# Minibinder variants against a 2Fe-2S iron-sulfur cluster binding domain-containing protein

Target sequence: MGKIIFIEHDDTTHVIEFKVGSSLMQVAVDNAIPGIDGDCGGECACGTCHIIVADEWFEKTGAPGDDEEQMLSMTPERTKTSRLGCQVKTTEAMDGMTVRLPEFQM

Starting binder sequence: SKLLMRRYLRRLRRYIKKHHKSRPARIAGKFLYNALVLAGGSEREFEKQVEHIKRILSKQHKSKEFKKAFEKARKKALKILREYLREAQ

The predicted pose of the binder on its target:
Amino acid sequence: MGKIIFIEHDDTTHVIEFKVGSSLMQVAVDNAIPGIDGDCGGECACGTCHIIVADEWFEKTGAPGDDEEQMLSMTPERTKTSRLGCQVKTTEAMDGMTVRLPEFQM
Amino acid sequence: SKLLMRRYLRRLRRYIKKHHKSRPARIAGKFLYNALVLAGGSEREFEKQVEHIKRILSKQHKSKEFKKAFEKARKKALKILREYLREAQ
Repeated sequence: MGKIIFIEHDDTTHVIEFKVGSSLMQVAVDNAIPGIDGDCGGECACGTCHIIVADEWFEKTGAPGDDEEQMLSMTPERTKTSRLGCQVKTTEAMDGMTVRLPEFQM
Repeated sequence: SKLLMRRYLRRLRRYIKKHHKSRPARIAGKFLYNALVLAGGSEREFEKQVEHIKRILSKQHKSKEFKKAFEKARKKALKILREYLREAQ
């Protein structure tokens, strides 16, 4: 069991335990983290689970697939380390990972 | 200007939060808000973003409610963009 650090746009910090195999979206939604939604239920269709992975952690999240890339292309807050949280399944290597939440998910 | 555009973007965001409450409507609203941001003050670019969104989302969002909310958000965003352009002159 590891911990993910979610940082809101205003720097409010949440340290949340995760179960390996849960998505980052599910971890955040299950713990009522403000600033991330799961409107599409993890189907990569809504863009409301946008997260920004800390630079030093991005390699551990893998690369966005084609559907995720299409959604991110329509996301103006997108950075080089942006992912959709529903597409990032947690692993043991992610213990201590920091992700930031954008100002708006709508 | 960027400050001026931010004021108009806040108007669209408030509109969407007030009028787009259901899950399909929130999704539609978010995409049109993002289209307005990506348009960078250009009506032509806004239209390009709208067509891009329609092409990508047509397979995943087929409900009448989504389509109605999308069109309402598109019209509001375009109205806001045109008001921005008149003030920015």

All structures and outcomes described here were predicted by computation, and none was measured experimentally.

## Trial 1: Serine in place of Gly29

With serine in place of Gly29 in helix 2, the binder ranked far worse than the starting design. The glycine had made no stable target contact, and the variant could not be placed reliably on the target. The position may have lacked room for a side chain.

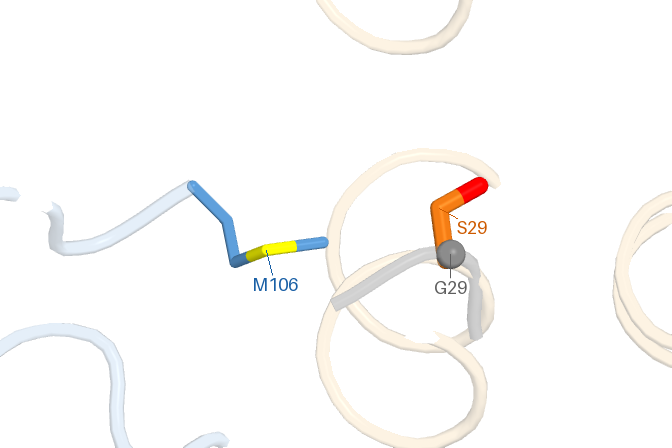
Serine (orange) in place of binder Gly29 (gray), with target Met106 (blue). Only one of the repeated predictions is pictured each time, with dashes for its possible hydrogen bonds; the description keeps to bonds found in a majority of the models.

## Trial 2: Glutamate in place of Leu38, arginine in place of Gln60

Glutamate in place of Leu38 (helix 2) and arginine in place of Gln60 (helix 3) left the ranking about level. Position 38 kept target Pro76 but lost Met74. Position 60 exchanged target Ala45 for a salt bridge to Asp67, hydrogen bonds to Gln70 and the Asp67 backbone, and packing against Met71. Loss and gain may have cancelled, and neither mutation was retained.

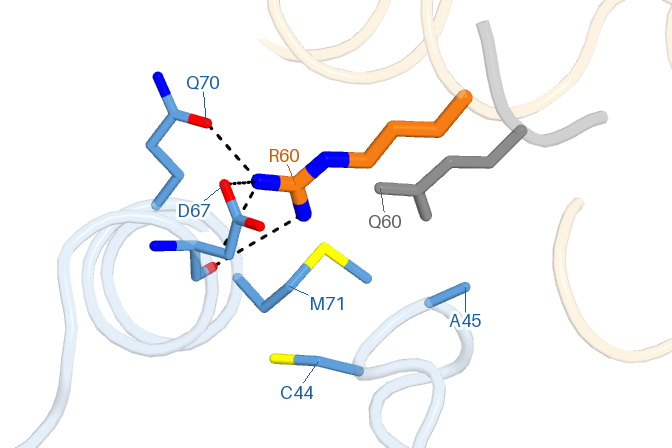
Arginine in place of Gln60, with target Ala45, Asp67, Gln70 and Met71.

## Trial 3: Methionine in place of Ile53

Methionine in place of Ile53 in helix 3 ranked better, and this variant became the current lead. Both side chains lay against target Met74, which gained contact with binder Leu57 and lost it with His52. The flexible, unbranched methionine may have fitted this hydrophobic spot more comfortably.

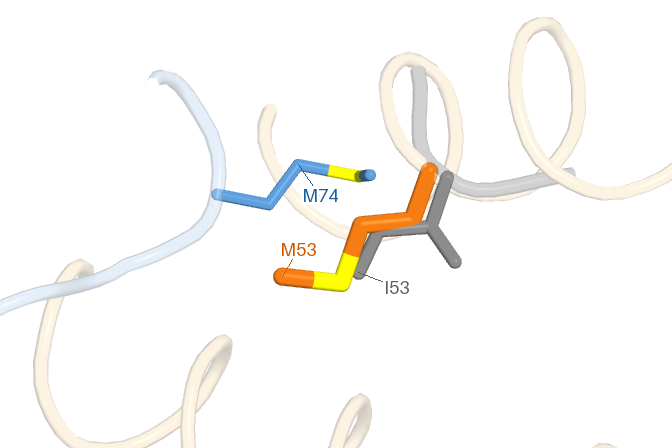
Methionine in place of Ile53, with target Met74.

## Trial 4: Glutamate in place of Lys76

The ranking was essentially unchanged by glutamate in place of Lys76, which was not kept. Neither residue engaged the target from this helix 4 position, probably explaining why the charge reversal was tolerated.

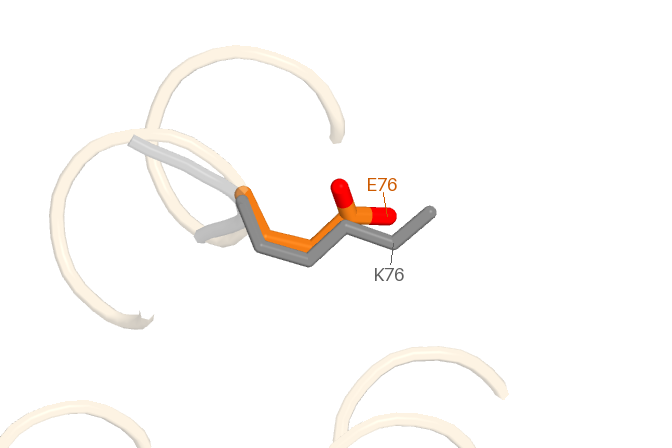
Glutamate in place of Lys76, with no target residue close enough to draw.

## Trial 5: Tryptophan in place of Arg13

Tryptophan in place of Arg13 in helix 1 ranked far worse than the current lead. The arginine had rested against target Phe104 and Met106, whereas the variant gave no dependable binding arrangement. The rigid indole may have been too bulky there.

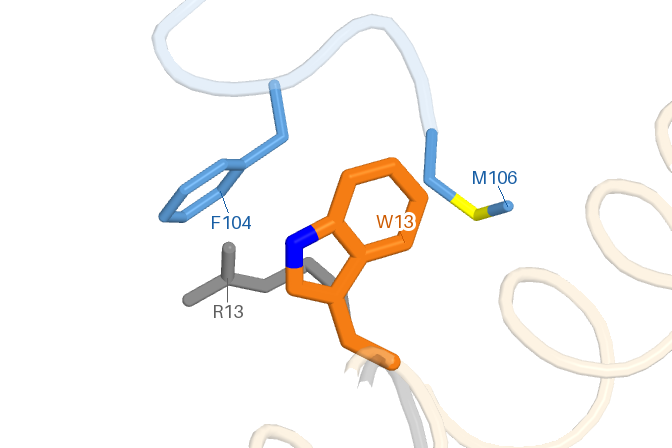
Tryptophan in place of Arg13, overlaid on the earlier pose, with target Phe104 and Met106.

## Trial 6: Glutamate in place of Asn34

With glutamate in place of Asn34 in helix 2, the design ranked far worse. The asparagine had touched target Pro76 and hydrogen-bonded to the Met74 backbone. The variant's placement was uncertain, but a longer, charged side chain unable to donate a hydrogen bond plausibly suited the site poorly.

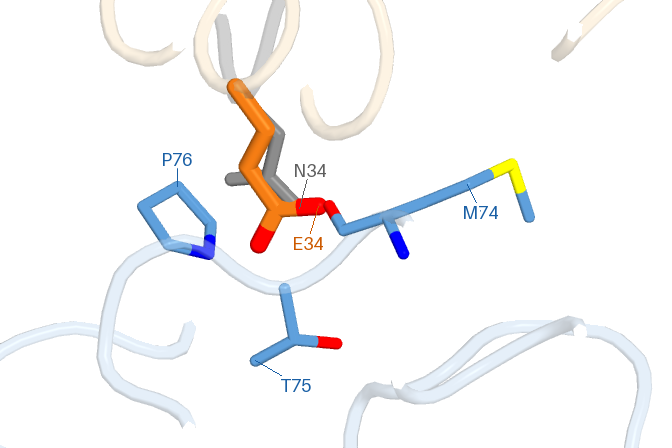
Glutamate in place of Asn34, with target Met74, Thr75 and Pro76.

## Trial 7: Methionine in place of Phe31, phenylalanine in place of Lys59

Methionine in place of Phe31 (helix 2), combined with phenylalanine in place of Lys59 (helix 3), ranked far worse. Position 31 kept target Met71 and Met74 but lost Cys46, and binder His52 lost its hydrogen bond to target Ser73. Position 59 stayed off the interface, making removal of the Phe31 ring the likelier cause, although it was not isolated.

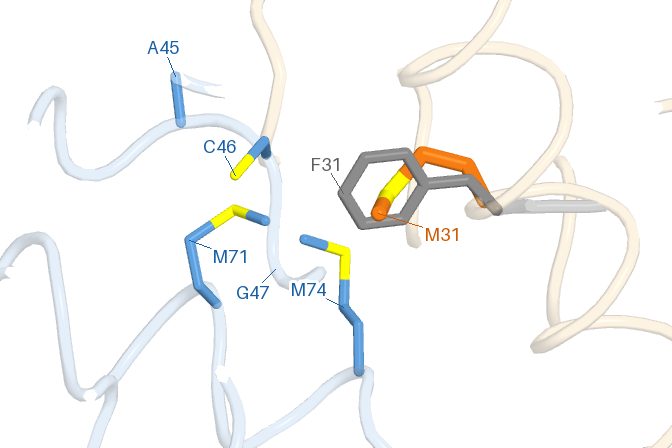
Methionine in place of Phe31, with target Cys46, Met71 and Met74.

## Trial 8: Lysine in place of Arg13, arginine in place of Gln60

Lysine in place of Arg13 with arginine in place of Gln60 ranked far better, and both joined Met53 in the current lead. Lys13 kept target Met106 but released Phe104, which binder Leu9 and Val37 now contacted. Arg60 again left target Ala45 to pair with acidic Asp67 and engage Gln70 and Met71. Neither mutation was tried alone, so the credit could not be divided.

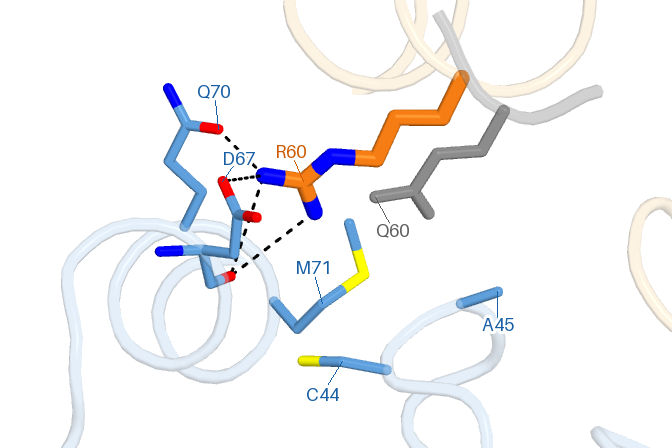
Arginine in place of Gln60, with target Ala45, Asp67, Gln70 and Met71.

## Trial 9: Histidine in place of Arg26

The variant with histidine in place of Arg26 in helix 2 ranked far worse. Arginine had formed a salt bridge with Asp39 in a target loop, which histidine only grazed. Being shorter and mostly neutral, histidine probably could not replace that charge pairing.

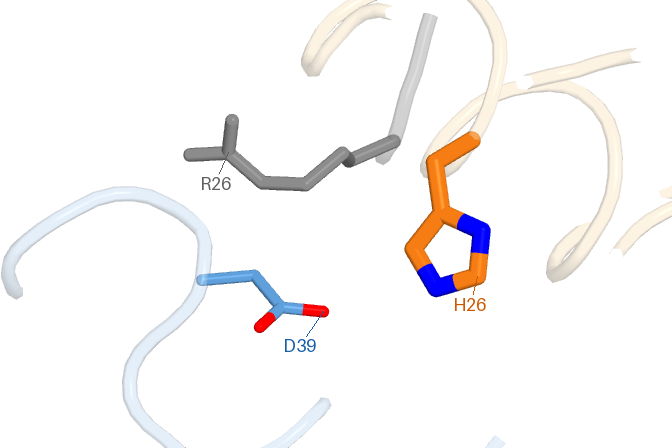
Histidine in place of Arg26, with target Asp39.

## Trial 10: Phenylalanine in place of Lys13, valine in place of Tyr33

Together, phenylalanine in place of Lys13 and valine in place of Tyr33 (helix 2) ranked worse. Both original residues had touched target Met106; Phe13 still did, but Val33 no longer reached the target. The shortened side chain may have been responsible, though an effect of Phe13 could not be excluded.

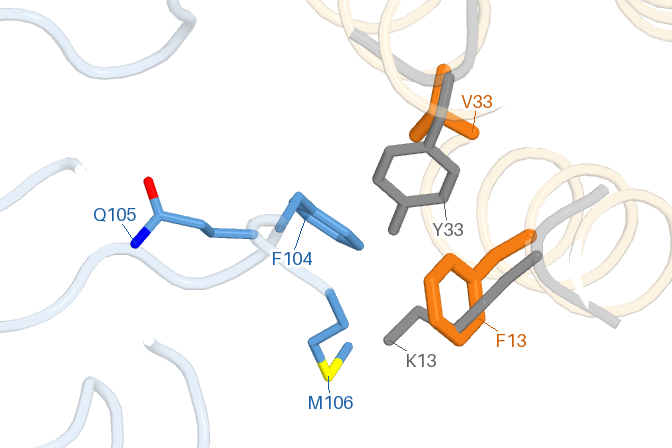
Valine in place of Tyr33 and phenylalanine in place of Lys13, with target Phe104, Gln105 and Met106.

## Trial 11: Phenylalanine in place of Leu57

Phenylalanine in place of Leu57 in helix 3 ranked far worse. Contact with target Met74 persisted, but binder Arg6, Leu9 and Lys13 lost their respective interactions with target Glu103, Phe104 and Met106. The larger ring may have shifted the binder enough to loosen helix 1 from the target.

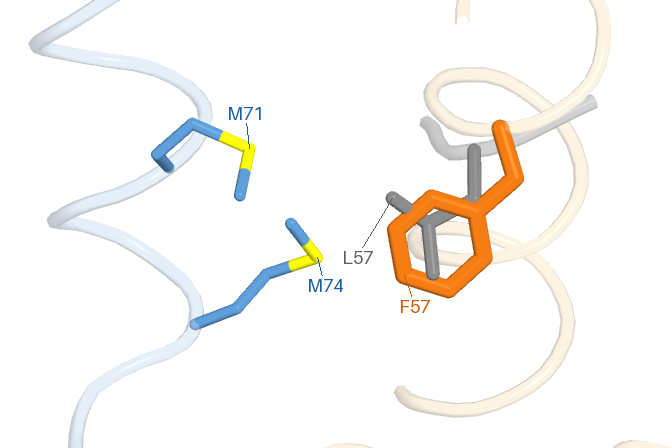
Phenylalanine in place of Leu57, with target Met71 and Met74.

## Trial 12: Arginine in place of Lys30, methionine in place of Phe31

With arginine in place of Lys30 and methionine in place of Phe31, neighbors in helix 2, the design ranked far worse. Despite its conserved charge, Arg30 lost the salt bridges to target Asp37 and Asp39, lying against Gln105 and Met106. Met31 retained target Met74 but lost Ala45, Cys46 and Met71. Either loss could have accounted for the result.

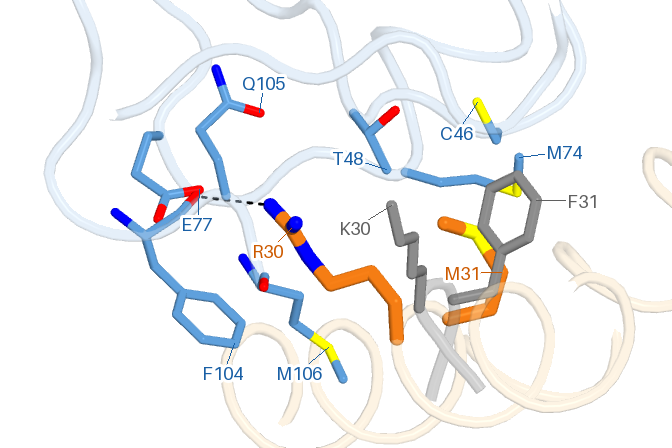
Arginine in place of Lys30 and methionine in place of Phe31, with target Cys46, Thr48, Met74, Gln105 and Met106.

## Trial 13: Threonine in place of Ile16

Threonine in place of Ile16 in helix 1 ranked worse than the current lead. Isoleucine had leaned on target Met106, whereas threonine made no lasting contact, suggesting that it was too small or too polar to cover the methionine.

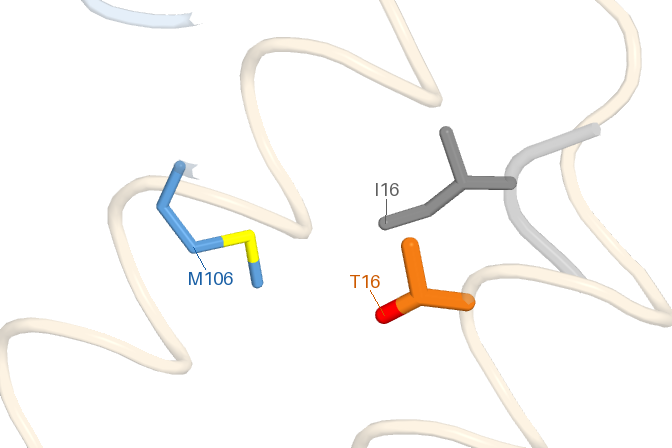
Threonine in place of Ile16, with target Met106.

## Trial 14: Serine in place of His52

The design ranked worse with serine in place of His52 in helix 3. The hydrogen bond to target Ser73 disappeared, presumably because serine could not span the gap. Binder Lys30 also lost its salt bridge to target Asp37.

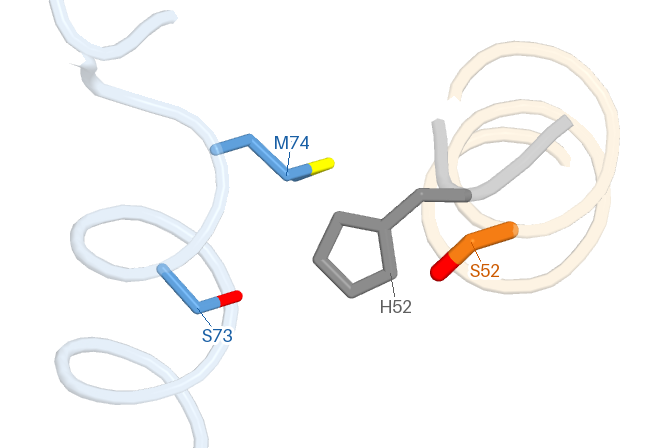
Serine in place of His52, with target Ser73 and Met74.

## Trial 15: Phenylalanine in place of Tyr33

Phenylalanine in place of Tyr33 ranked better and entered the current lead. Tyrosine had contacted only target Met106, while phenylalanine also met Phe104 and Gln105. Removing the hydroxyl may have let the ring settle more closely against the target's C-terminal residues.

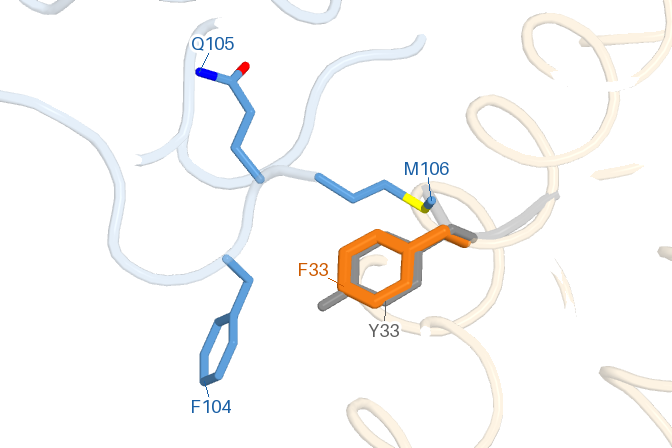
Phenylalanine in place of Tyr33, with target Phe104, Gln105 and Met106.

## Trial 16: Valine in place of Arg6

With valine in place of Arg6 in helix 1, the binder ranked worse. Valine preserved the contact with target Phe104 but not the salt bridge to Glu103, suggesting that the charge pair mattered.

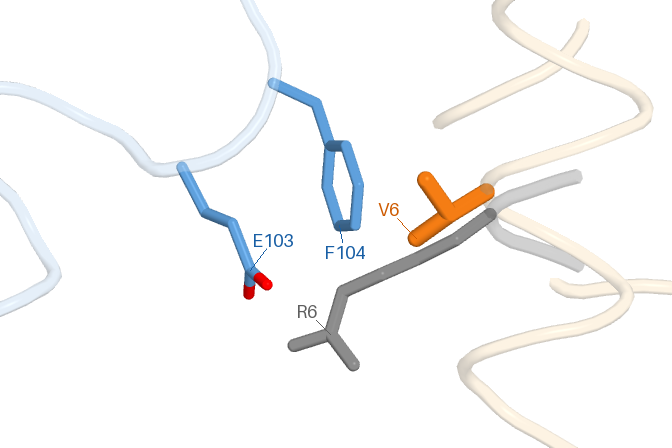
Valine in place of Arg6, with target Glu103 and Phe104.

## Trial 17: Aspartate in place of Arg6

Aspartate in place of Arg6 ranked far worse. It engaged neither target Glu103 nor Phe104, and binder Phe33 also lost the latter. Lost packing and possible repulsion from Glu103 would explain a larger penalty than with valine.

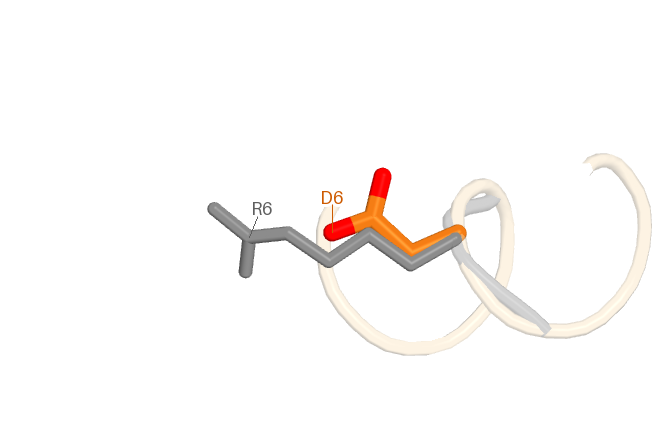
Aspartate in place of Arg6, with the old binder overlaid on the new pose and no target residue close enough to draw.

## Trial 18: Asparagine in place of Arg26, leucine in place of His61

The pairing of asparagine in place of Arg26 with leucine in place of His61, in the loop after helix 3, ranked worse. Asn26 scarcely reached target Asp39, forfeiting the salt bridge, and Leu61 lost the packing and backbone hydrogen bond to target Ala45. Binder Arg60 also lost its hydrogen bonds to the target backbone. Either mutation may have contributed.

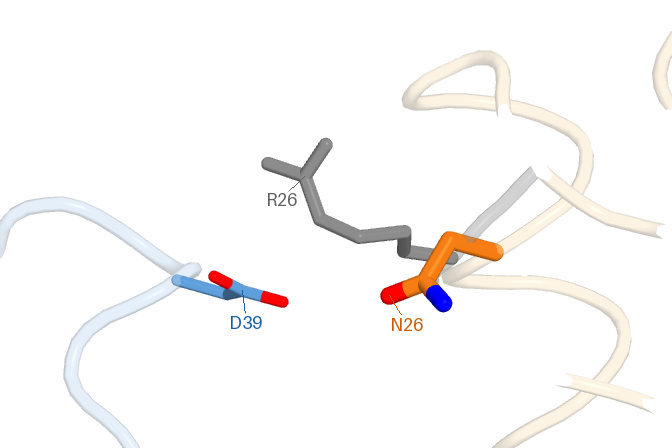
Asparagine in place of Arg26, with target Asp39.

## Trial 19: Methionine in place of Lys13, glutamine in place of Lys30

Methionine in place of Lys13 with glutamine in place of Lys30 ranked far worse. Position 13 kept target Met106. Neutral Gln30 still touched target Thr48 and Met106 but lacked the salt bridges to Asp37 and Asp39. That loss seemed the likelier cause, although the mutations were not separated.

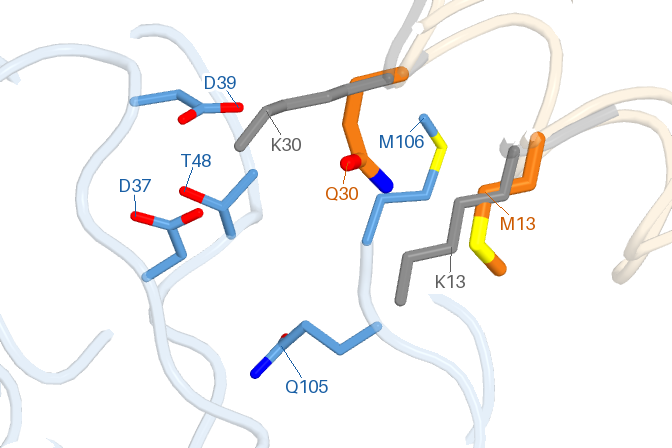
Glutamine in place of Lys30 and methionine in place of Lys13, with target Asp37, Asp39, Thr48 and Met106.

## The best-ranked design

The lead from trial 15 was the best overall and ranked far better than the start, with a confidently predicted interface. It carried lysine in place of Arg13, phenylalanine in place of Tyr33, methionine in place of Ile53 and arginine in place of Gln60.

Final binder sequence: SKLLMRRYLRRLKRYIKKHHKSRPARIAGKFLFNALVLAGGSEREFEKQVEHMKRILSKRHKSKEFKKAFEKARKKALKILREYLREAQ

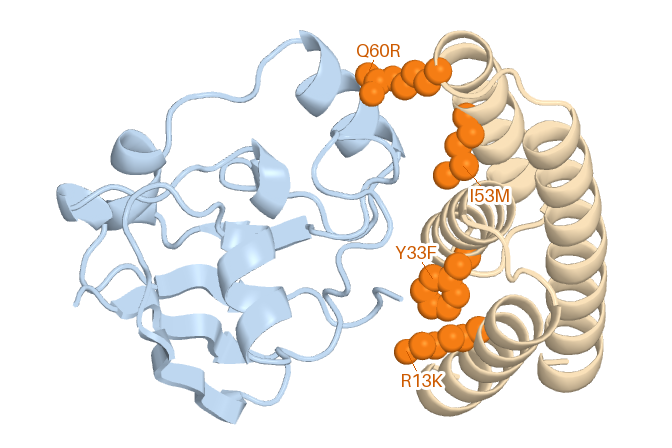
The final complex, with the target pale blue, the binder pale orange and side chains differing from the start as orange spheres.

## What the predictions favored

The predictions favored hydrophobic coverage of two target patches. Around target Met71 and Met74, this came from binder Phe31, Leu38, Met53, Ile56 and Leu57, with methionine preferred over isoleucine at 53. Along target Phe104 to Met106, it came from binder Leu9, Lys13, Ile16, Phe33 and Val37, with phenylalanine preferred over tyrosine at 33.

Around these patches, the favored design met target acids with long, basic side chains: binder Arg6 for target Glu103, Arg26 for Asp39, Lys30 for Asp37 and Asp39, and Arg60 for Asp67. Binder His52 and His61 added hydrogen bonds to target Ser73 and Ala45. Support for positions 30, 31, 38, 60 and 61 came only from paired mutations and modelled contacts.

In the binder, the predictions disfavored added bulk (serine at 29, tryptophan at 13, phenylalanine at 57), acidic residues at 6 or 34, and shorter side chains that gave up contacts at 6, 16, 26 or 52.